Scientist: What surface does this nanobody cover on its target, a thioesterase from a Bacteroidota bacterium?

Colleague: A patch of beta strands and the loop beside them. All structures and binding effects here are computed rather than measured, and may be mistaken.

Scientist: The target sequence is: MRDAKRTSETQGHAGSRKDGNRREHEKGDIIVKEMLEADAFSRWLGIQVKEIGKGAAKLSCVIRKEMTNGFDVVHGGVLFSLADSALAFAAASTGRKALTLESSISFLKPVYAGAKLTIVTESVREGKRVGHYLVRIFLQNGDLAALFKGSVLYTSEPVLPPS

The starting nanobody is: QVQLQESGGGLVQAGGSLRLTCALSERVSKDYTLGWFRQPPGKEREFVASLVLLVDLTHYTDSVKGRFTISRDNAENTLYLQMNSLKTEDTAVYYCAARLYPGGTDPELYDYWGQGTQVTVSS

Computed backbone of the complex, before any changes:
Amino acid sequence: MRDAKRTSETQGHAGSRKDGNRREHEKGDIIVKEMLEADAFSRWLGIQVKEIGKGAAKLSCVIRKEMTNGFDVVHGGVLFSLADSALAFAAASTGRKALTLESSISFLKPVYAGAKLTIVTESVREGKRVGHYLVRIFLQNGDLAALFKGSVLYTSEPVLPPS
Amino acid sequence: QVQLQESGGGLVQAGGSLRLTCALSERVSKDYTLGWFRQPPGKEREFVASLVLLVDLTHYTDSVKGRFTISRDNAENTLYLQMNSLKTEDTAVYYCAARLYPGGTDPELYDYWGQGTQVTVSS
Repeated sequence: MRDAKRTSETQGHAGSRKDGNRREHEKGDIIVKEMLEADAFSRWLGIQVKEIGKGAAKLSCVIRKEMTNGFDVVHGGVLFSLADSALAFAAASTGRKALTLESSISFLKPVYAGAKLTIVTESVREGKRVGHYLVRIFLQNGDLAALFKGSVLYTSEPVLPPS
Repeated sequence: QVQLQESGGGLVQAGGSLRLTCALSERVSKDYTLGWFRQPPGKEREFVASLVLLVDLTHYTDSVKGRFTISRDNAENTLYLQMNSLKTEDTAVYYCAARLYPGGTDPELYDYWGQGTQVTVSS
């Protein structure tokens, strides 16, 4: 279900829990910023990071003409790549380096050049070795354009080296 | 089940403003889309505006873009429709509605409805 923004927006608690969430949120922001700086493909997609939480990412992207087929409909691989980047950012925001194990996508509505997309993640199950995530892609009018499910394998390496 | 109740309708002169309020009986999950619909005299119910809660995306029918604003107060379980620059063709019974799915402009997609509030715009 379409819950990724809910997980990033509403999870605060008073006192020490809010402080802990803030520090984890800030660490996730640093991790994702550095990942995006090193990821020319995600930058080529035009990804804008809107919000990062622990195991959560909200991104935006504007579909360019060069991303469409001869019918002005976005290539499905572009939507898959947007969701894949969102998955990677959400998984990395937990502090652990992760590799994609398996992913699938359903295309629910056509997307055209000029479309402003919102991409949100939801951690469905976070295990010691494997994380499972949903990624939803919305059109500006609120319609769900794509639904993506992916799993990642966590490695023992941290995303940010100690230095 | 969530119950919806509109208020804030009334008689207003063209060019004026009204703010409609929709009280929800309980907080709904972010999985909902909240919407405003209207039924002009002698016409079928038509889409006005929607808010997809999960992502705070709004959508408006063309005839109200730039004049109407949908918004929400989550703490008060309240949906609003701010209507500015009102025209006589905005005269209708206005309804708030809710559905458990993102988006949608067809009234048949919405499961929960208020009783409606009359807005009359005089010239």

Numbering is sequential along each chain, with no antibody scheme. Where do they meet?

Colleague: In the binder's CDR2 loop, Leu54 and Val55 lie against the target's Phe138, while Val52, Leu57 and His59 meet the target loop from Gln140 to Gly142. Pro102, in CDR3, rests on the target's Phe138 and Leu144.

Scientist: The first step changes the binder with Lys30Arg in CDR1, plus Leu100Glu and Tyr101Arg in CDR3. Only Tyr101 touches the target, grazing Leu108 and Leu144.

Colleague: The calculation disfavors it and finds no reliable pose. Arginine may be a poor neighbor for those greasy leucines, though the changes can't be separated.

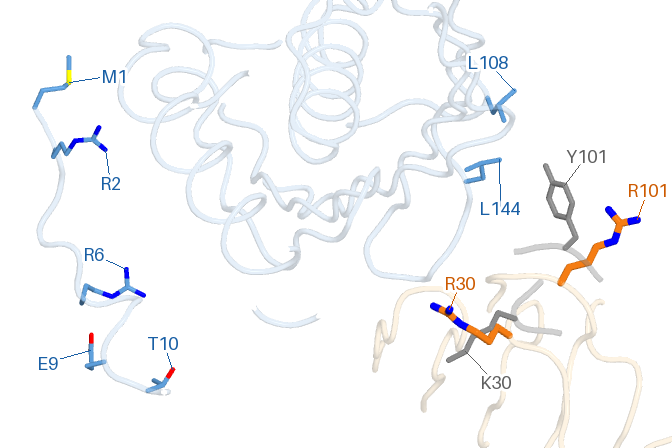
Tyr101Arg and Lys30Arg with target residues including Arg6, Glu9, Leu108 and Leu144; old side chains are gray, new ones orange and target residues blue. Dashes in these pictures mark polar contacts in a single prediction; the text counts only contacts that most of the models share.

Scientist: Back on the starting design, what about Asp56Pro and Gly103Ala? Asp56 has no steady partner, and Gly103 brushes the target's Gly142 and Asp143.

Colleague: That is predicted to be very harmful, leaving the placement uncertain. Both changes restrict the backbone, perhaps excluding shapes the loops need.

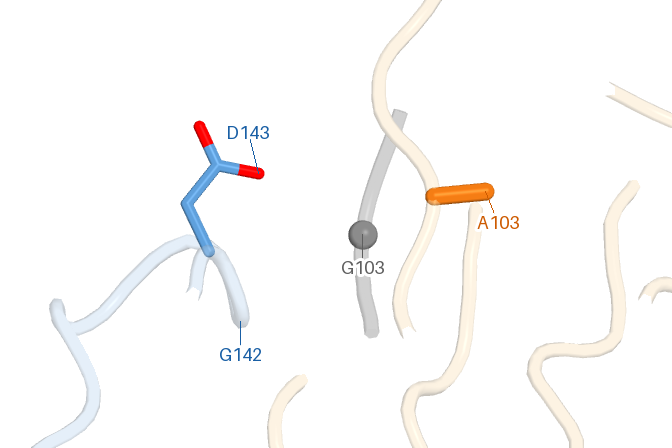
Gly103Ala, overlaid on the earlier pose, with target Gly142 and Asp143.

Scientist: And Lys30Glu with Val52Leu? Lys30 makes no lasting contact, while Val52 sits against the target's Gly142.

Colleague: Strongly disfavored, with no dependable pose. Glycine has no side chain, so Val52 faces the target's backbone, where a longer leucine may not fit.

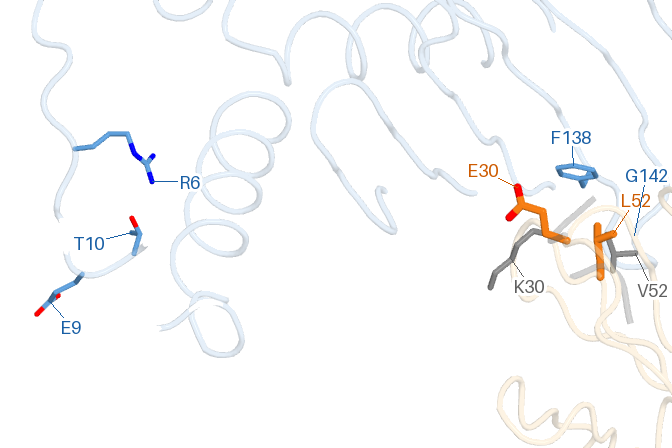
Val52Leu and Lys30Glu with target Arg6, Glu9, Thr10, Phe138 and Gly142.

Scientist: Next come Val55Thr, Leu57Ile and Tyr101Arg. On the target, Val55 covers Thr118, Val120 and Phe138, Leu57 meets Gln140 and Gly142, and Tyr101 skims the two leucines.

Colleague: The prediction is much worse, and no clear arrangement emerges. Placing a hydroxyl and a charge beside nonpolar surfaces could be costly.

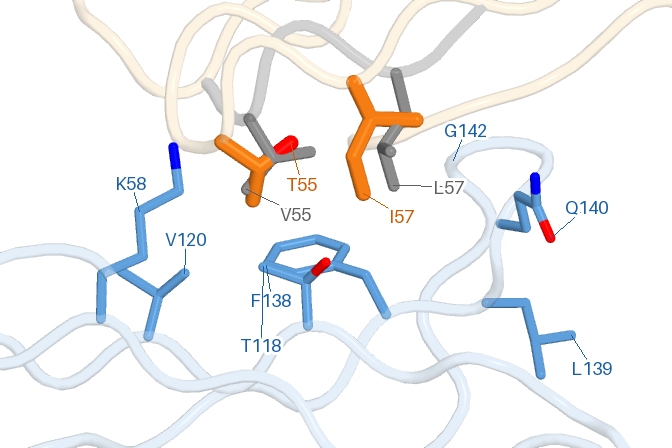
Leu57Ile and Val55Thr with target residues including Thr118, Val120, Phe138 and Gln140.

Scientist: What about Pro102Tyr with Thr105Ser? Pro102 lies on the target's Phe138 and Leu144, and Thr105 has no regular contact.

Colleague: The calculation favors it, making it the current lead. Tyr102 keeps both contacts, leans on the target's Arg136 and hydrogen-bonds to it, while Ser105 stays free. The pose shifts: Val55's backbone gains a hydrogen bond to the target's Lys58, and Leu57 loosens from Gly142. Tyrosine probably drives the gain, offering a ring for the nonpolar patch and a hydroxyl for its polar edge.

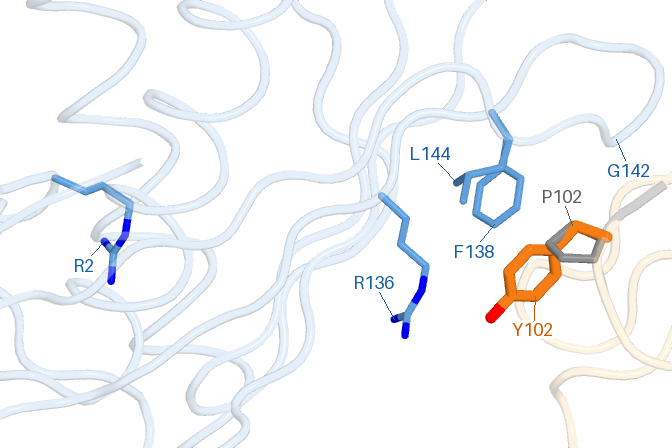
Pro102Tyr with target Arg2, Arg136, Phe138, Gly142 and Leu144.

Scientist: On that lead, consider Val28Ile, Asp31Leu and Val52Asn. The first two positions, in CDR1, lack steady contacts; Val52 rests on the target's Gly142.

Colleague: Together they are predicted to be very harmful. The pose is too uncertain for contacts to show which change is responsible.

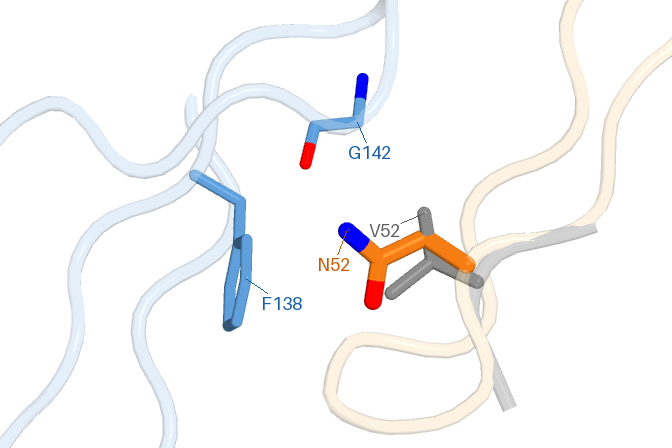
Val52Asn, overlaid on the earlier pose, with target Phe138 and Gly142.

Scientist: Then Val55Ile, Leu57Gly and Gly103Arg? Val55 bonds to the target's Lys58 and touches Val120 and Phe138. Leu57 also meets Phe138, and Gly103 now hydrogen-bonds to Gly142, backbone to backbone.

Colleague: Heavily disfavored, without a trustworthy pose. Such close backbone pairing may leave little space for arginine, and glycine at 57 gives up nonpolar surface.

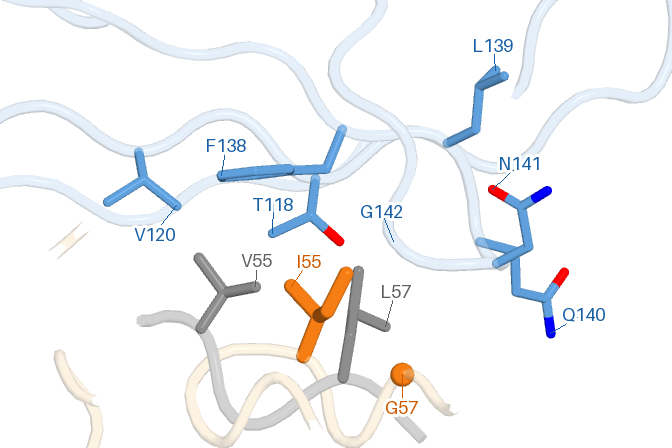
Val55Ile and Leu57Gly with target Thr118, Val120 and Phe138 through Gly142.

Scientist: How about Leu57Val, Tyr102Phe and Gly104Pro? Leu57 touches the target's Phe138, Tyr102 bonds to Arg136, and Gly104's backbone bonds to Asp143.

Colleague: A large predicted loss, with the binder's position unresolved. Phenylalanine lacks the hydroxyl and proline lacks a backbone NH, so both hydrogen bonds could be at risk.

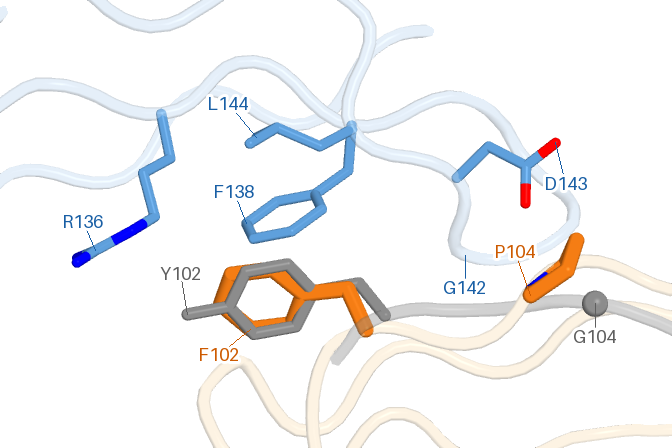
Tyr102Phe and Gly104Pro with target Arg136, Phe138 and Gly142 through Leu144.

Scientist: Now Ser50Val, Leu54Trp and Tyr102Ser. Ser50 grazes the target's Asn141, Leu54 lies on Phe138, and Tyr102 spans Arg136, Phe138 and Leu144.

Colleague: This is strongly disfavored, and no pose is convincing. Serine keeps a hydroxyl but lacks the ring's reach and surface, while tryptophan may crowd Phe138.

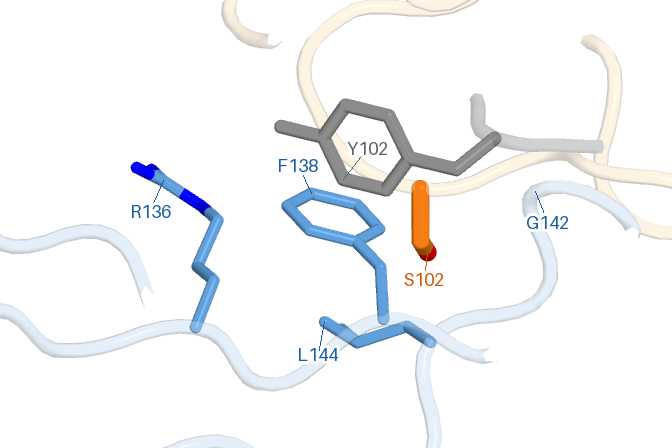
Tyr102Ser with target Arg136, Phe138, Gly142 and Leu144.

Scientist: What do Val52Tyr and Gly104Tyr do? The old residues meet the target's Gly142 and Asp143, respectively.

Colleague: They are predicted to do serious harm, with no settled placement. Large rings may be hard to accommodate so near the target loop.

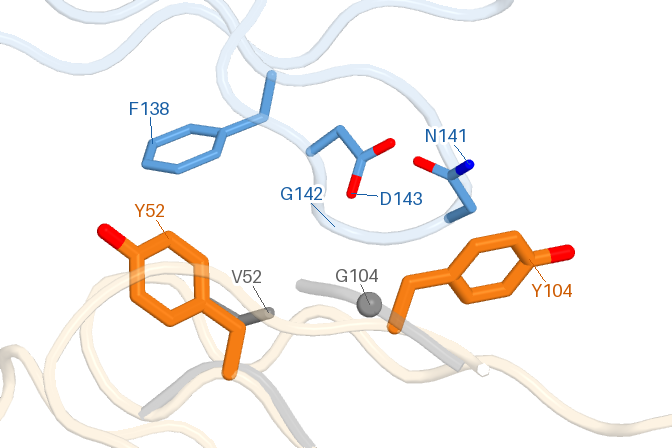
Val52Tyr and Gly104Tyr, overlaid on the earlier pose, with target Phe138 and Asn141 through Asp143.

Scientist: The next step alters those same positions with Val52Trp and Gly104Asn, and adds His59Asn. His59 leans on the target's Asn141.

Colleague: The calculation ranks it far below the current lead and cannot place it reliably. Crowding is again plausible, as is losing the histidine's contact.

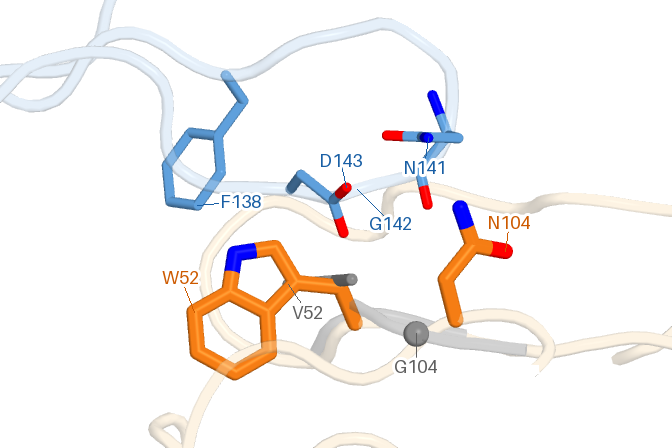
Val52Trp and Gly104Asn, overlaid on the earlier pose, with target Phe138 and Asn141 through Asp143.

Scientist: And Val28Ile, Val52Leu and Tyr102Pro? Val28 has no steady partner, Val52 meets the target's Gly142, and Tyr102 covers Arg136, Phe138 and Leu144.

Colleague: Very harmful in the prediction, with the pose in doubt. Proline cannot supply tyrosine's hydrogen bond, and leucine at 52 has now appeared in two poor variants.

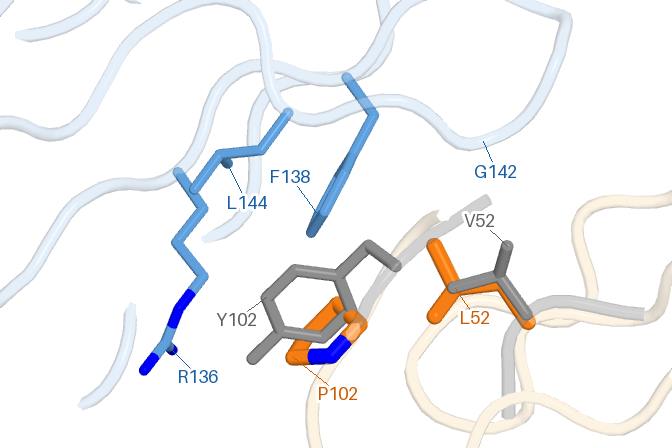
Tyr102Pro and Val52Leu with target Arg136, Phe138, Gly142 and Leu144.

Scientist: Suppose Ser50Val and Tyr102Ser come with Thr58Ala. The binder's Ser50 and Thr58 skim the target's Asn141 and Gln140, and Tyr102 holds Arg136.

Colleague: Sharply disfavored, with no firm pose. Since Leu54 is intact here, the two changes shared with the Leu54Trp variant become likelier suspects, especially losing the tyrosine.

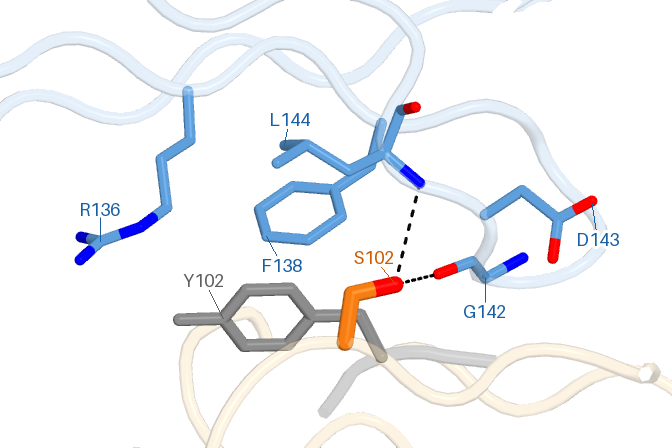
Tyr102Ser with target Arg136, Phe138 and Gly142 through Leu144.

Scientist: Next are Val28Ile, Ser29Asn and Val55Ala. Of these positions only Val55 steadily engages the target, at Lys58, Val120 and Phe138.

Colleague: The set is predicted to be helpful and becomes the current lead. Ala55 lets go of Val120 but keeps Phe138 and the backbone bond to Lys58. The pose shifts, bringing Val52 against Phe138. A smaller side chain may let CDR2 settle differently, though Ile28 and Asn29, still without contacts, could contribute indirectly.

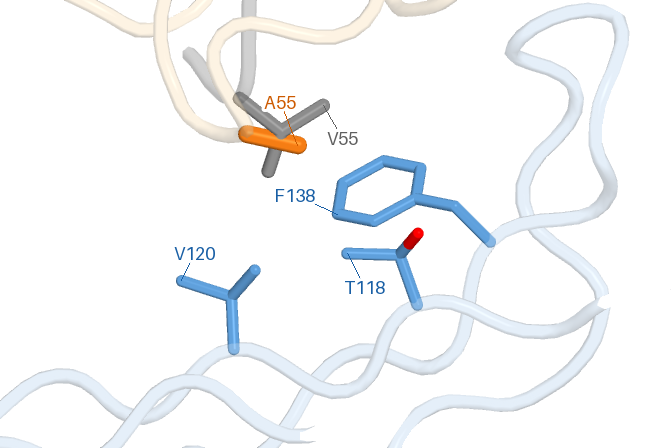
Val55Ala with target Thr118, Val120 and Phe138.

Scientist: From there, what about Val52Asn, Leu100Asp and Leu109Glu? Val52 touches the target's Phe138 and Gly142; neither CDR3 leucine has a steady partner.

Colleague: This is favored by the calculation and takes over as the current lead. Asn52 gives up Phe138 but stays on Gly142 and hydrogen-bonds to its backbone. A compact amide seems suited to that exposed backbone, although Asp100 and Glu109, which make no steady contacts, might also matter. Val52Asn fared badly earlier, so its companions or the surrounding sequence probably count.

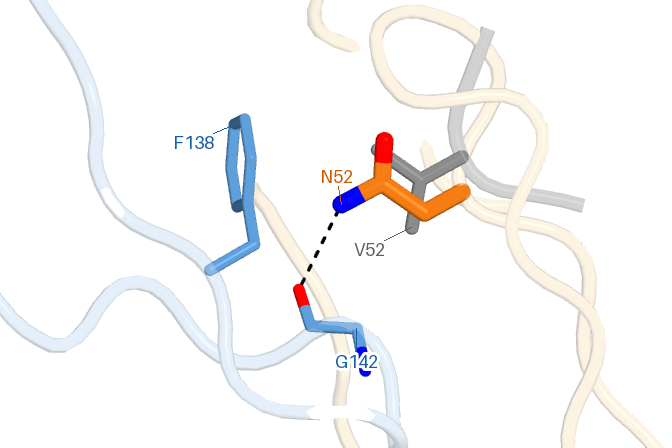
Val52Asn with target Phe138 and Gly142.

Scientist: Then Leu57Ala, Thr58Val and Tyr101Phe? The old contacts are all light: Leu57 around the target's Thr118 and Phe138 to Gly142, Thr58 at Gln140, and Tyr101 at Leu108 and Leu144.

Colleague: They are predicted to be harmful. Ala57 loses Thr118 and Phe138, Phe101 loses Leu108, and Val58 still grazes Gln140. The target's Lys58 trades Ala55's backbone for Leu54's and forms a salt bridge with the binder's Asp56. Ala55 gains Thr118, while Leu54 leaves Arg136. The new contacts apparently don't make up for those lost.

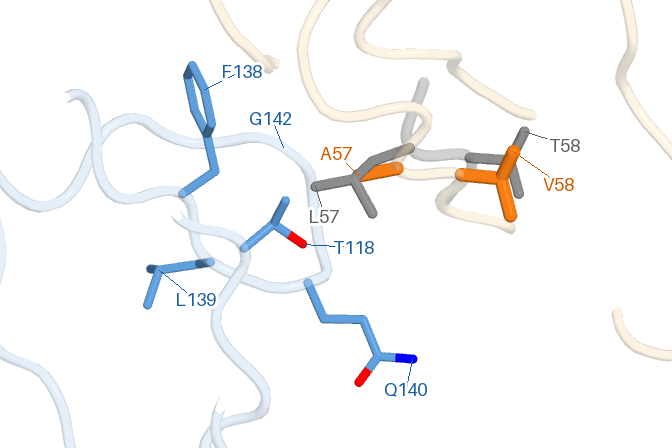
Leu57Ala and Thr58Val with target Thr118, Phe138, Leu139, Gln140 and Gly142.

Scientist: What of Leu54Val and Leu57Phe? Leu54 lies against the target's Arg136 and Phe138, and Leu57 has only those glancing contacts.

Colleague: The calculation strongly disfavors them. Val54 keeps Phe138 but exchanges Arg136 for Val120, and Phe57 presses on Thr118, Leu139, Gln140 and Gly142. The binder's Lys30 gains a salt bridge with the target's Glu122 but also nears Arg136, another positive charge. That repulsion and Leu54's lost contact may outweigh the extra packing.

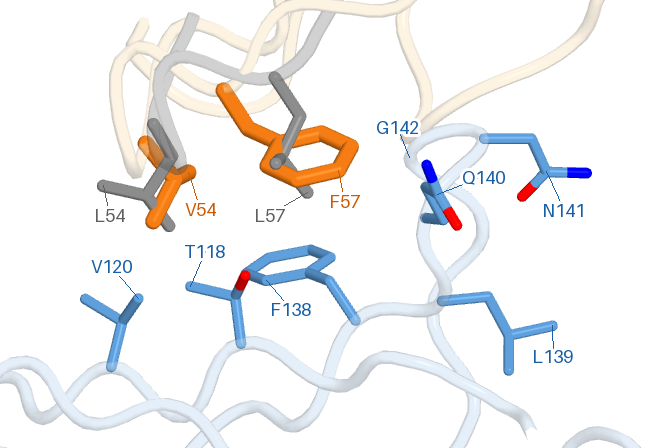
Leu57Phe and Leu54Val with target Thr118, Val120 and Phe138 through Gly142.

Scientist: And Tyr101Arg with Tyr102Pro? Tyr101 skims the target's Leu108 and Leu144, while Tyr102 bonds to Arg136 and covers Phe138 and Leu144.

Colleague: The predicted harm is large. Arg101 finds no steady partner, Pro102 retains only Phe138, and Ala55's bond to the target's Lys58 disappears. Losing both rings probably strips away much of CDR3's grip.

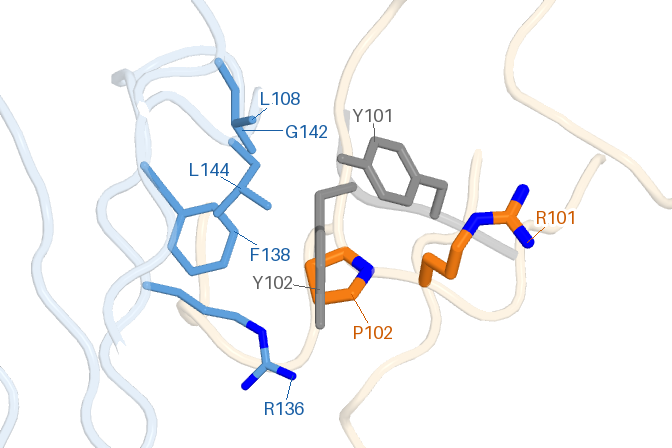
Tyr102Pro and Tyr101Arg with target Leu108, Arg136, Phe138, Gly142 and Leu144.

Scientist: Which design comes out best overall?

Colleague: The one carrying Val28Ile, Ser29Asn, Val52Asn, Val55Ala, Leu100Asp, Pro102Tyr, Thr105Ser and Leu109Glu. It is predicted to be far better than the start, with a confidently modelled interface.

Its sequence is: QVQLQESGGGLVQAGGSLRLTCALSERINKDYTLGWFRQPPGKEREFVASLNLLADLTHYTDSVKGRFTISRDNAENTLYLQMNSLKTEDTAVYYCAARDYYGGSDPEEYDYWGQGTQVTVSS

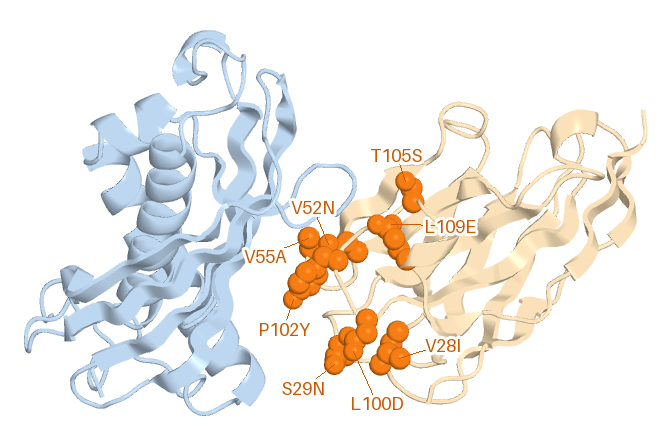
The whole final complex, with the target pale blue, the binder pale orange and side chains that differ from the start as orange spheres.

Scientist: So what does this target want from a binder?

Colleague: The predictions favor nonpolar cover for the target's Phe138, surrounded by hydrogen bonds. On the binder, that means tyrosine at 102 to span Arg136, Phe138 and Leu144, leucine at 54, and a small alanine at 55, whose backbone bonds to Lys58. Along the target loop, they favor asparagine at 52 for Gly142's backbone, histidine at 59 against Asn141, and glycines at 103 and 104, whose backbones bond to Gly142 and Asp143.

They argue against bulky residues at 52, side chains on those glycines, arginine at 101, and replacing Tyr102 or Leu57. Every change came with others, so these preferences are inferences from combinations.